Designing a minibinder against a Bacillaceae recombinase domain

The target is a resolvase/invertase-type recombinase catalytic domain-containing protein from Bacillaceae.

Target sequence: MAFKKLPYKKALVVDVNGNLGHVSDLTEEFSIDIYSVFEIEDEEYKEVRRNIGLTLNFRELLSENDVDVIVVNSISDFSNFEQLFSLVHFFTFIKFNIVFANERIDTGKKQSLFEVLQYVQSSFSKAG

Starting binder sequence: PSKKELRDQIFSLLRELFSEVEKKDEYDPRDQYKLLFDVTMIMKYGSKKSMKDAKKMLKDKIKEVKQ

Predicted structure:
Amino acid sequence: MAFKKLPYKKALVVDVNGNLGHVSDLTEEFSIDIYSVFEIEDEEYKEVRRNIGLTLNFRELLSENDVDVIVVNSISDFSNFEQLFSLVHFFTFIKFNIVFANERIDTGKKQSLFEVLQYVQSSFSKAG
Amino acid sequence: PSKKELRDQIFSLLRELFSEVEKKDEYDPRDQYKLLFDVTMIMKYGSKKSMKDAKKMLKDKIKEVKQ
Repeated sequence: MAFKKLPYKKALVVDVNGNLGHVSDLTEEFSIDIYSVFEIEDEEYKEVRRNIGLTLNFRELLSENDVDVIVVNSISDFSNFEQLFSLVHFFTFIKFNIVFANERIDTGKKQSLFEVLQYVQSSFSKAG
Repeated sequence: PSKKELRDQIFSLLRELFSEVEKKDEYDPRDQYKLLFDVTMIMKYGSKKSMKDAKKMLKDKIKEVKQ
């Protein structure tokens, strides 16, 4: 589904596998500044996710720097649904919407939940 | 029922629940993503008993949302 407009001004980018072409397209189209890029396998980022005190400090850091959205290149970049869920669960816990740039999915929009549900369902069919 | 049949039933219930929740004025997708994550882990790693419990919980949630 194409976005008509996005309210976001500054993003934290989470890099899943080095592909950021759709992130660039989205952020240029909607004039979203990039605060920083975190690799999903970065040890510092992984440690933040494991520790509630560090998680809350991270939430405050993002808020203090006016980050208002998380941008990810594509749902299809994830190697499995567990990796996708871990990311979605984490940022949802700290109250940030996620935009998947390729698919134009915003977790703050009602319709995107069905698209994620369909992704999860198809992963069980492929795994057998 | 087999685990595959239970998964199919659970996905059907999740789709029904999310359709009903979408109709609410005070929709917060974050609760639904957490629910999807928890149920998915049950479908992947859980027993048939845990999956049957998840089915019952989803049916109850659908009733609650429809009230």

All structures and binding outcomes here are computed predictions, not laboratory measurements.

Does swapping the binder's Leu14 to Ile and Lys44 to Met make a stronger binder, a weaker one, or neither? Prediction: much weaker. In the starting design, Leu14 in the first helix rests against the target's Leu117, and Lys44 in the second lies against its Phe81 and Phe124. The variant has no reliable bound position, and either swap could be responsible.

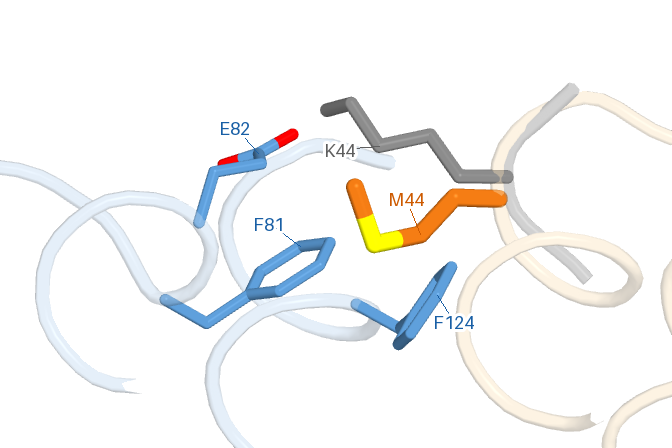
Lys44 to Met near the target's Phe81, Glu82 and Phe124, overlaid on the earlier pose, with the old side chain gray, the new one orange and target residues blue. Each close-up shows one of several predicted models, with close polar atoms joined by dashes; the discussion ignores those that don't recur across predictions.

Is Arg15 to Tyr, in the binder's first helix, expected to enhance or reduce affinity? Prediction: neither. Like arginine, tyrosine touches the target's Phe114 and Leu117 and hydrogen bonds to Gln121, and it also reaches Gln118. Both side chains combine a greasy surface with a polar tip, which may make them interchangeable here.

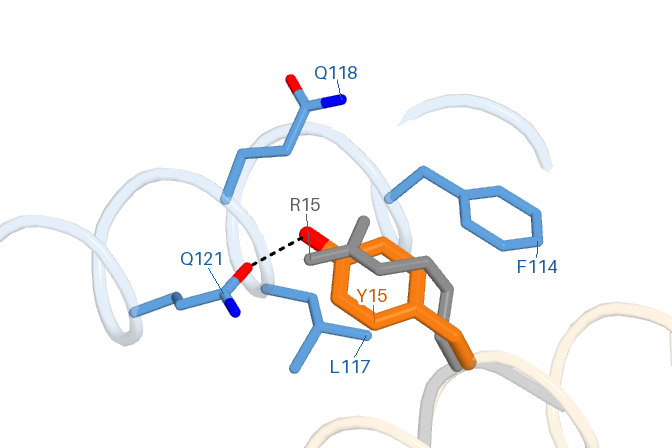
Arg15 to Tyr, with the target's Phe114, Leu117, Gln118 and Gln121.

How does Glu22 to Asp, also in the binder's first helix, affect affinity? Prediction: no discernible effect. Glutamate only grazes the target's Lys110 and Phe114, and the shorter aspartate grazes just Lys110, so there seems little to lose.

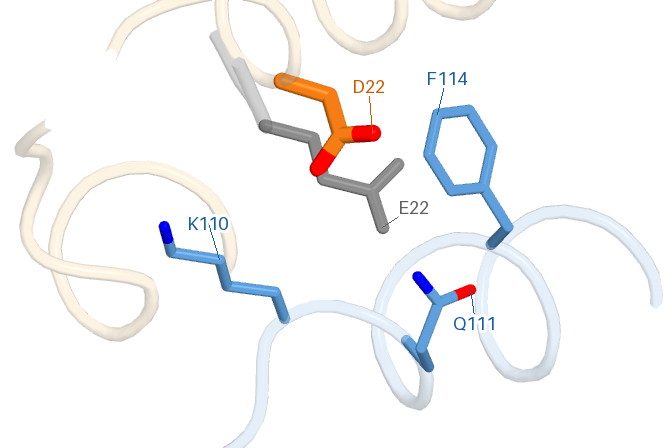
Glu22 to Asp, with the target's Lys110, Gln111 and Phe114.

Is the binder stronger, weaker or unchanged with Lys34 to Asn in its second helix? Prediction: unchanged. Lysine leans on the target's His89, while asparagine meets Thr92 instead. The positive charge appears dispensable.

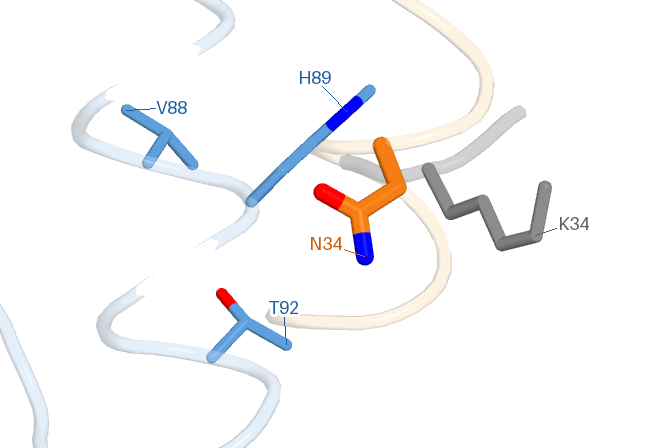
Lys34 to Asn, with the target's Val88, His89 and Thr92.

Should Tyr45 to Arg, further along that binder helix, raise or lower affinity? Prediction: neither. Tyrosine brushes the target's Glu82, and arginine forms a salt bridge with it. The charges match, but water competes for such pairs, which may cancel the benefit.

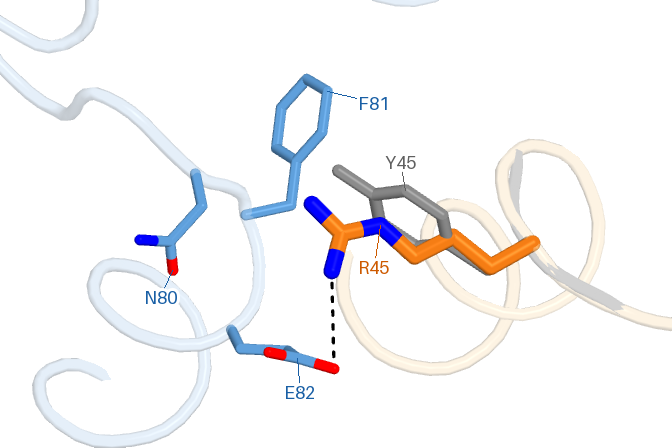
Tyr45 to Arg, with the old binder overlaid on the new pose near the target's Asn80, Phe81 and Glu82.

What does the binder's Lys34 to Tyr do to affinity? Prediction: nothing discernible. The ring takes over lysine's contact with the target's His89, and the binder's Tyr45 gains a hydrogen bond to the target's Glu82. With lysine, asparagine and tyrosine faring alike, position 34 looks tolerant. The starting design is still the running best.

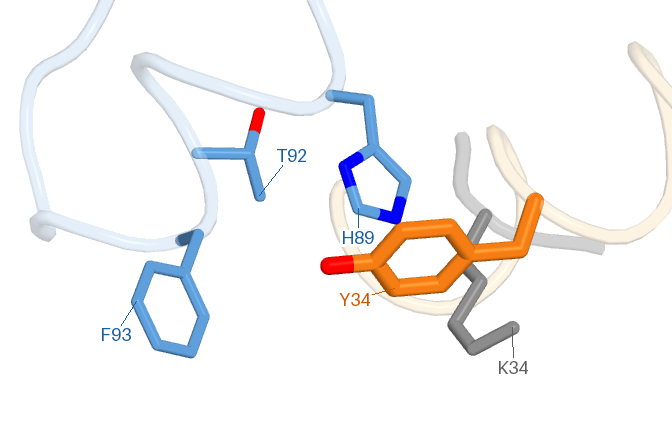
Lys34 to Tyr, with the target's His89, Thr92 and Phe93.

Does Gln32 to Leu, in the second helix, strengthen the binder, weaken it, or leave it as it is? Prediction: a much stronger binder, and the new running best. Both residues touch the target's Leu113, but leucine offers a wholly nonpolar side chain in place of an amide, probably a better match.

Nearby contacts shift too. The binder's Pro29 now meets the target's Lys109 and Leu113, and its Val21 backbone hydrogen bonds to the target's Lys110. Binder residues Tyr27 and Leu36 lose touch with the target's Lys110 and Leu117, respectively.

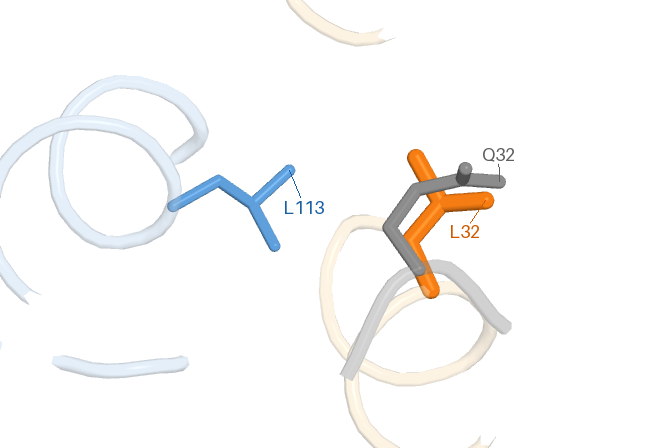
Gln32 to Leu, with the target's Leu113.

With Leu32 carried forward, is Tyr33 to Trp next door expected to enhance or reduce affinity? Prediction: reduce it. Tyrosine sits among the target's Val88, Thr92, Thr107, Ser112, Leu113 and Val116, hydrogen bonding to the Ser112 side chain and the backbone of Ser112 and Leu113. Tryptophan keeps much of the packing but trades those bonds for one to the Thr107 backbone. The binder's Asp31 also loses a salt bridge to the target's Lys95. In this setting, the larger ring seems not to repay those losses.

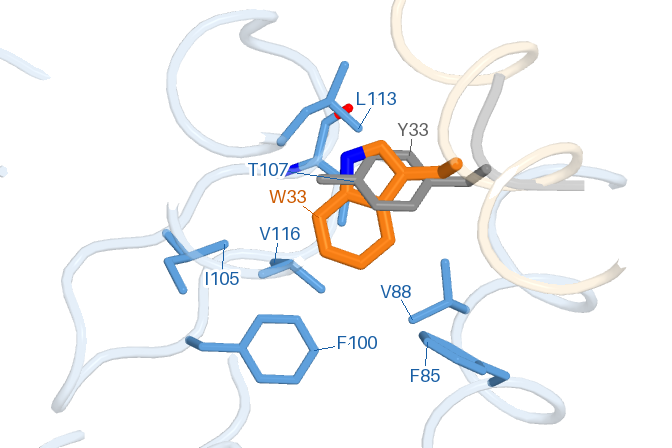
Tyr33 to Trp, with target residues including Val88, Thr107, Leu113 and Val116.

What happens to affinity with Phe11 to Tyr in the binder's first helix and Asp25 to Glu in its loop? Prediction: it falls sharply. Phenylalanine lies across the target's Leu117, Val120, Gln121 and Phe124, whereas tyrosine keeps only Leu117 and Gln121. Aspartate skims the target's Lys110, and glutamate finds no lasting partner. A hydroxyl may suit that greasy patch poorly, but the swaps are not tested separately.

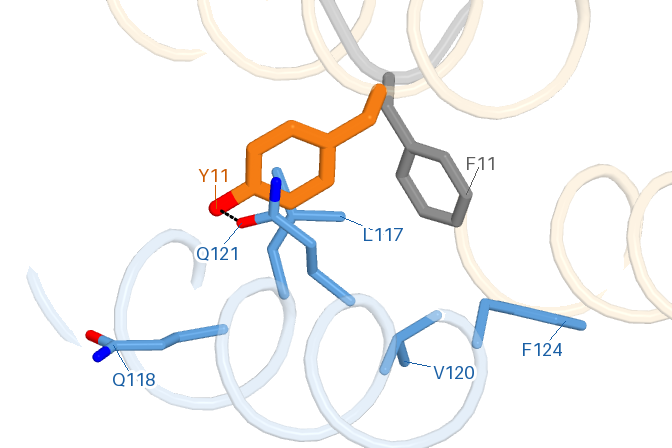
Phe11 to Tyr, with the target's Leu117, Val120, Gln121 and Phe124.

Does Tyr33 to Ser give a stronger binder, a weaker one, or no change? Prediction: a much weaker one. Serine has a hydroxyl but no ring to fill the space between the target's Val88, Leu113 and Val116. No convincing complex emerges, suggesting that this site needs bulk.

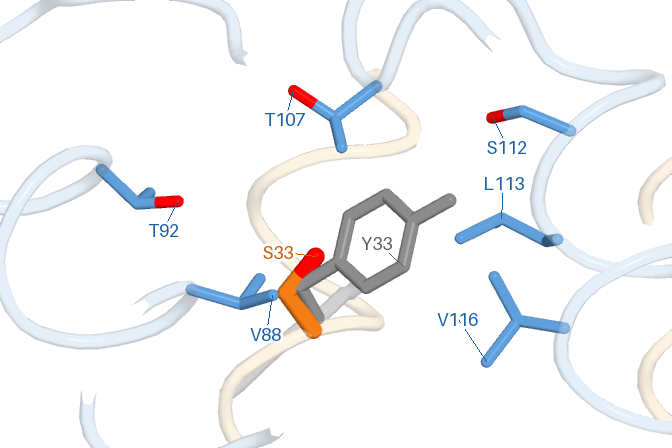
Tyr33 to Ser, with target residues including Val88, Ser112, Leu113 and Val116.

Is Pro29 to Arg, early in the binder's second helix, likely to help or hurt affinity? Prediction: it helps, and this becomes the running best. Proline touches the target's Gly108, Lys109, Lys110 and Leu113, while arginine keeps only Leu113, and the binder's backbone hydrogen bonds to the target's Lys110 disappear. However, the binder's Leu36 regains the target's Leu117, and its Phe37 reaches the target's Glu82. The helix may settle better without proline, though arginine's own contacts do not explain the gain.

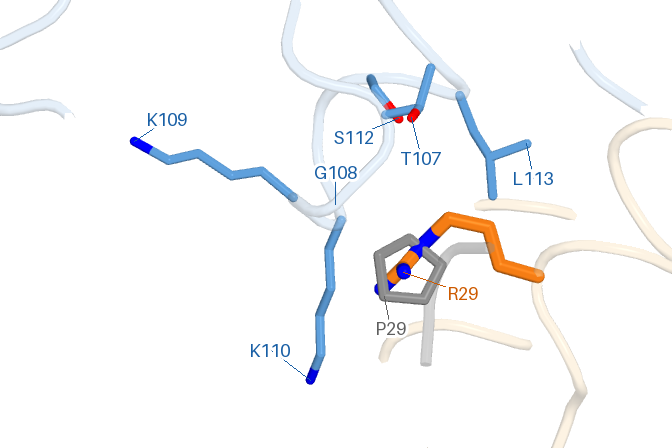
Pro29 to Arg, with the target's Gly108, Lys109, Lys110 and Leu113.

With Leu32 and Arg29 in place, how does the binder's Leu36 to Trp affect affinity? Prediction: a large decrease. Leucine, midway along the second helix, nestles among the target's Phe85, Val116 and Leu117. With tryptophan, no dependable binding arrangement is found, perhaps because the ring is too large.

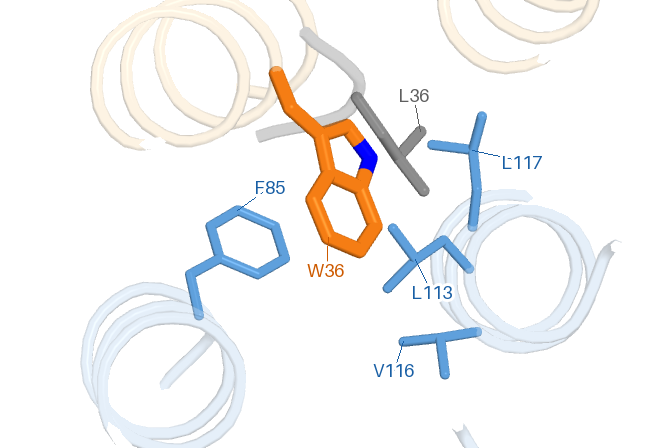
Leu36 to Trp, with the target's Phe85, Leu113, Val116 and Leu117.

Do Met41 to Leu and Lys44 to Glu, both in the second helix, make the binder stronger, weaker or no different? Prediction: much weaker. Methionine touches the target's Phe81 and Glu82, and lysine its Phe124, but the variant cannot be placed with any certainty. A new negative charge near the target's Glu82 could be repelled, though the loss of methionine may matter too.

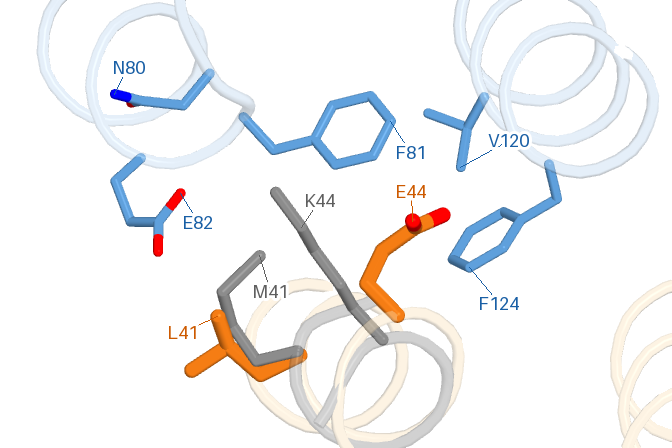
Met41 to Leu and Lys44 to Glu, overlaid on the earlier pose near the target's Phe81, Glu82 and Phe124.

Is the binder's Leu32 to Ile expected to enhance or reduce affinity? Prediction: reduce it greatly. Isoleucine still touches the target's Leu113, but the binder's Leu36 loses the target's Leu117, and its Tyr45 loses a hydrogen bond to the target's Glu82. Isoleucine branches closer to the backbone and suits helices less well, so shape seems to matter as well as greasiness.

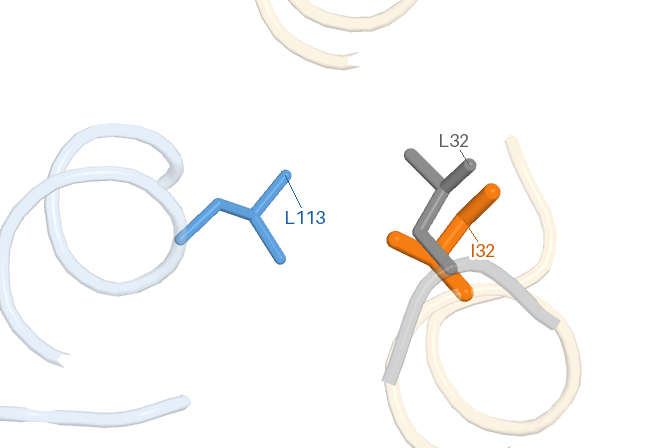
Leu32 to Ile, with the target's Leu113.

What is the effect on affinity of the binder's Leu36 to Arg? Prediction: a steep drop. Arginine would bring a charge to leucine's nonpolar site among the target's Phe85, Val116 and Leu117, and no trustworthy complex results. Together with tryptophan, this suggests the site wants something compact and hydrophobic.

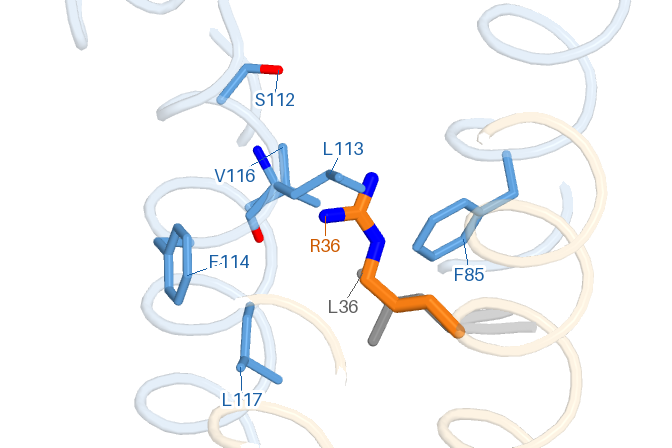
Leu36 to Arg, overlaid on the earlier pose near the target's Phe85, Val116 and Leu117.

Do Glu22 to Met and Tyr33 to Trp together yield a stronger binder, a weaker one, or no change? Prediction: a stronger one, and the new running best. Where glutamate made only glancing contact, methionine settles against the target's Lys110, Leu113 and Phe114. Tryptophan gives up tyrosine's hydrogen bond to the target's Ser112 but spreads across Phe85, Val88, Thr107, Ser112, Leu113 and Val116. The binder's Arg29 gains a hydrogen bond to the target's Gly108 backbone, and its Lys44 a salt bridge to the target's Glu82.

Tryptophan alone is predicted to hurt in the earlier Pro29 design. Met22 may outweigh that cost, or the changed surroundings may suit the ring, so neither swap can claim the gain.

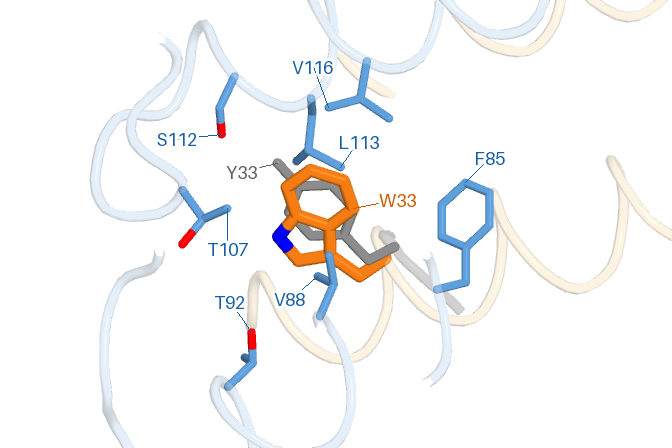
Tyr33 to Trp, with target residues including Phe85, Val88, Leu113 and Val116.

The best design overall carries Met22, Arg29, Leu32 and Trp33, and is predicted to bind far better than the start.

Final binder sequence: PSKKELRDQIFSLLRELFSEVMKKDEYDRRDLWKLLFDVTMIMKYGSKKSMKDAKKMLKDKIKEVKQ

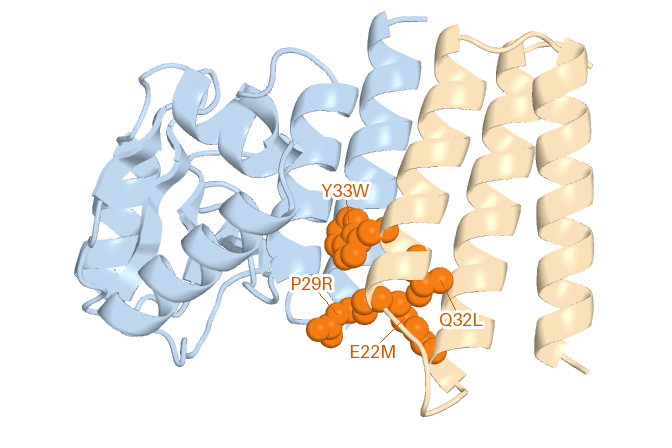
The final complex, with the target pale blue, the binder pale orange and side chains that differ from the start as orange spheres.

The predictions favor a binder that covers the target's hydrophobic helical surface, from Phe81, Phe85 and Val88 to Leu113, Phe114, Val116, Leu117, Val120 and Phe124. On the binder, that means leucine at 32 and 36 and a large aromatic at 33, supported by Phe11, Leu14, Phe18, Phe37 and Thr40. Arginine is favored over proline at 29, while Met22 and Trp33 have support only as a pair. Binder positions 15, 34 and 45 tolerate the alternatives tried.

The predictions argue against isoleucine at binder position 32, a small residue at 33, and extra bulk or charge at 36. They also suggest caution in changing the binder's Phe11, Leu14, Asp25, Met41 or Lys44, although those losses all come from paired swaps.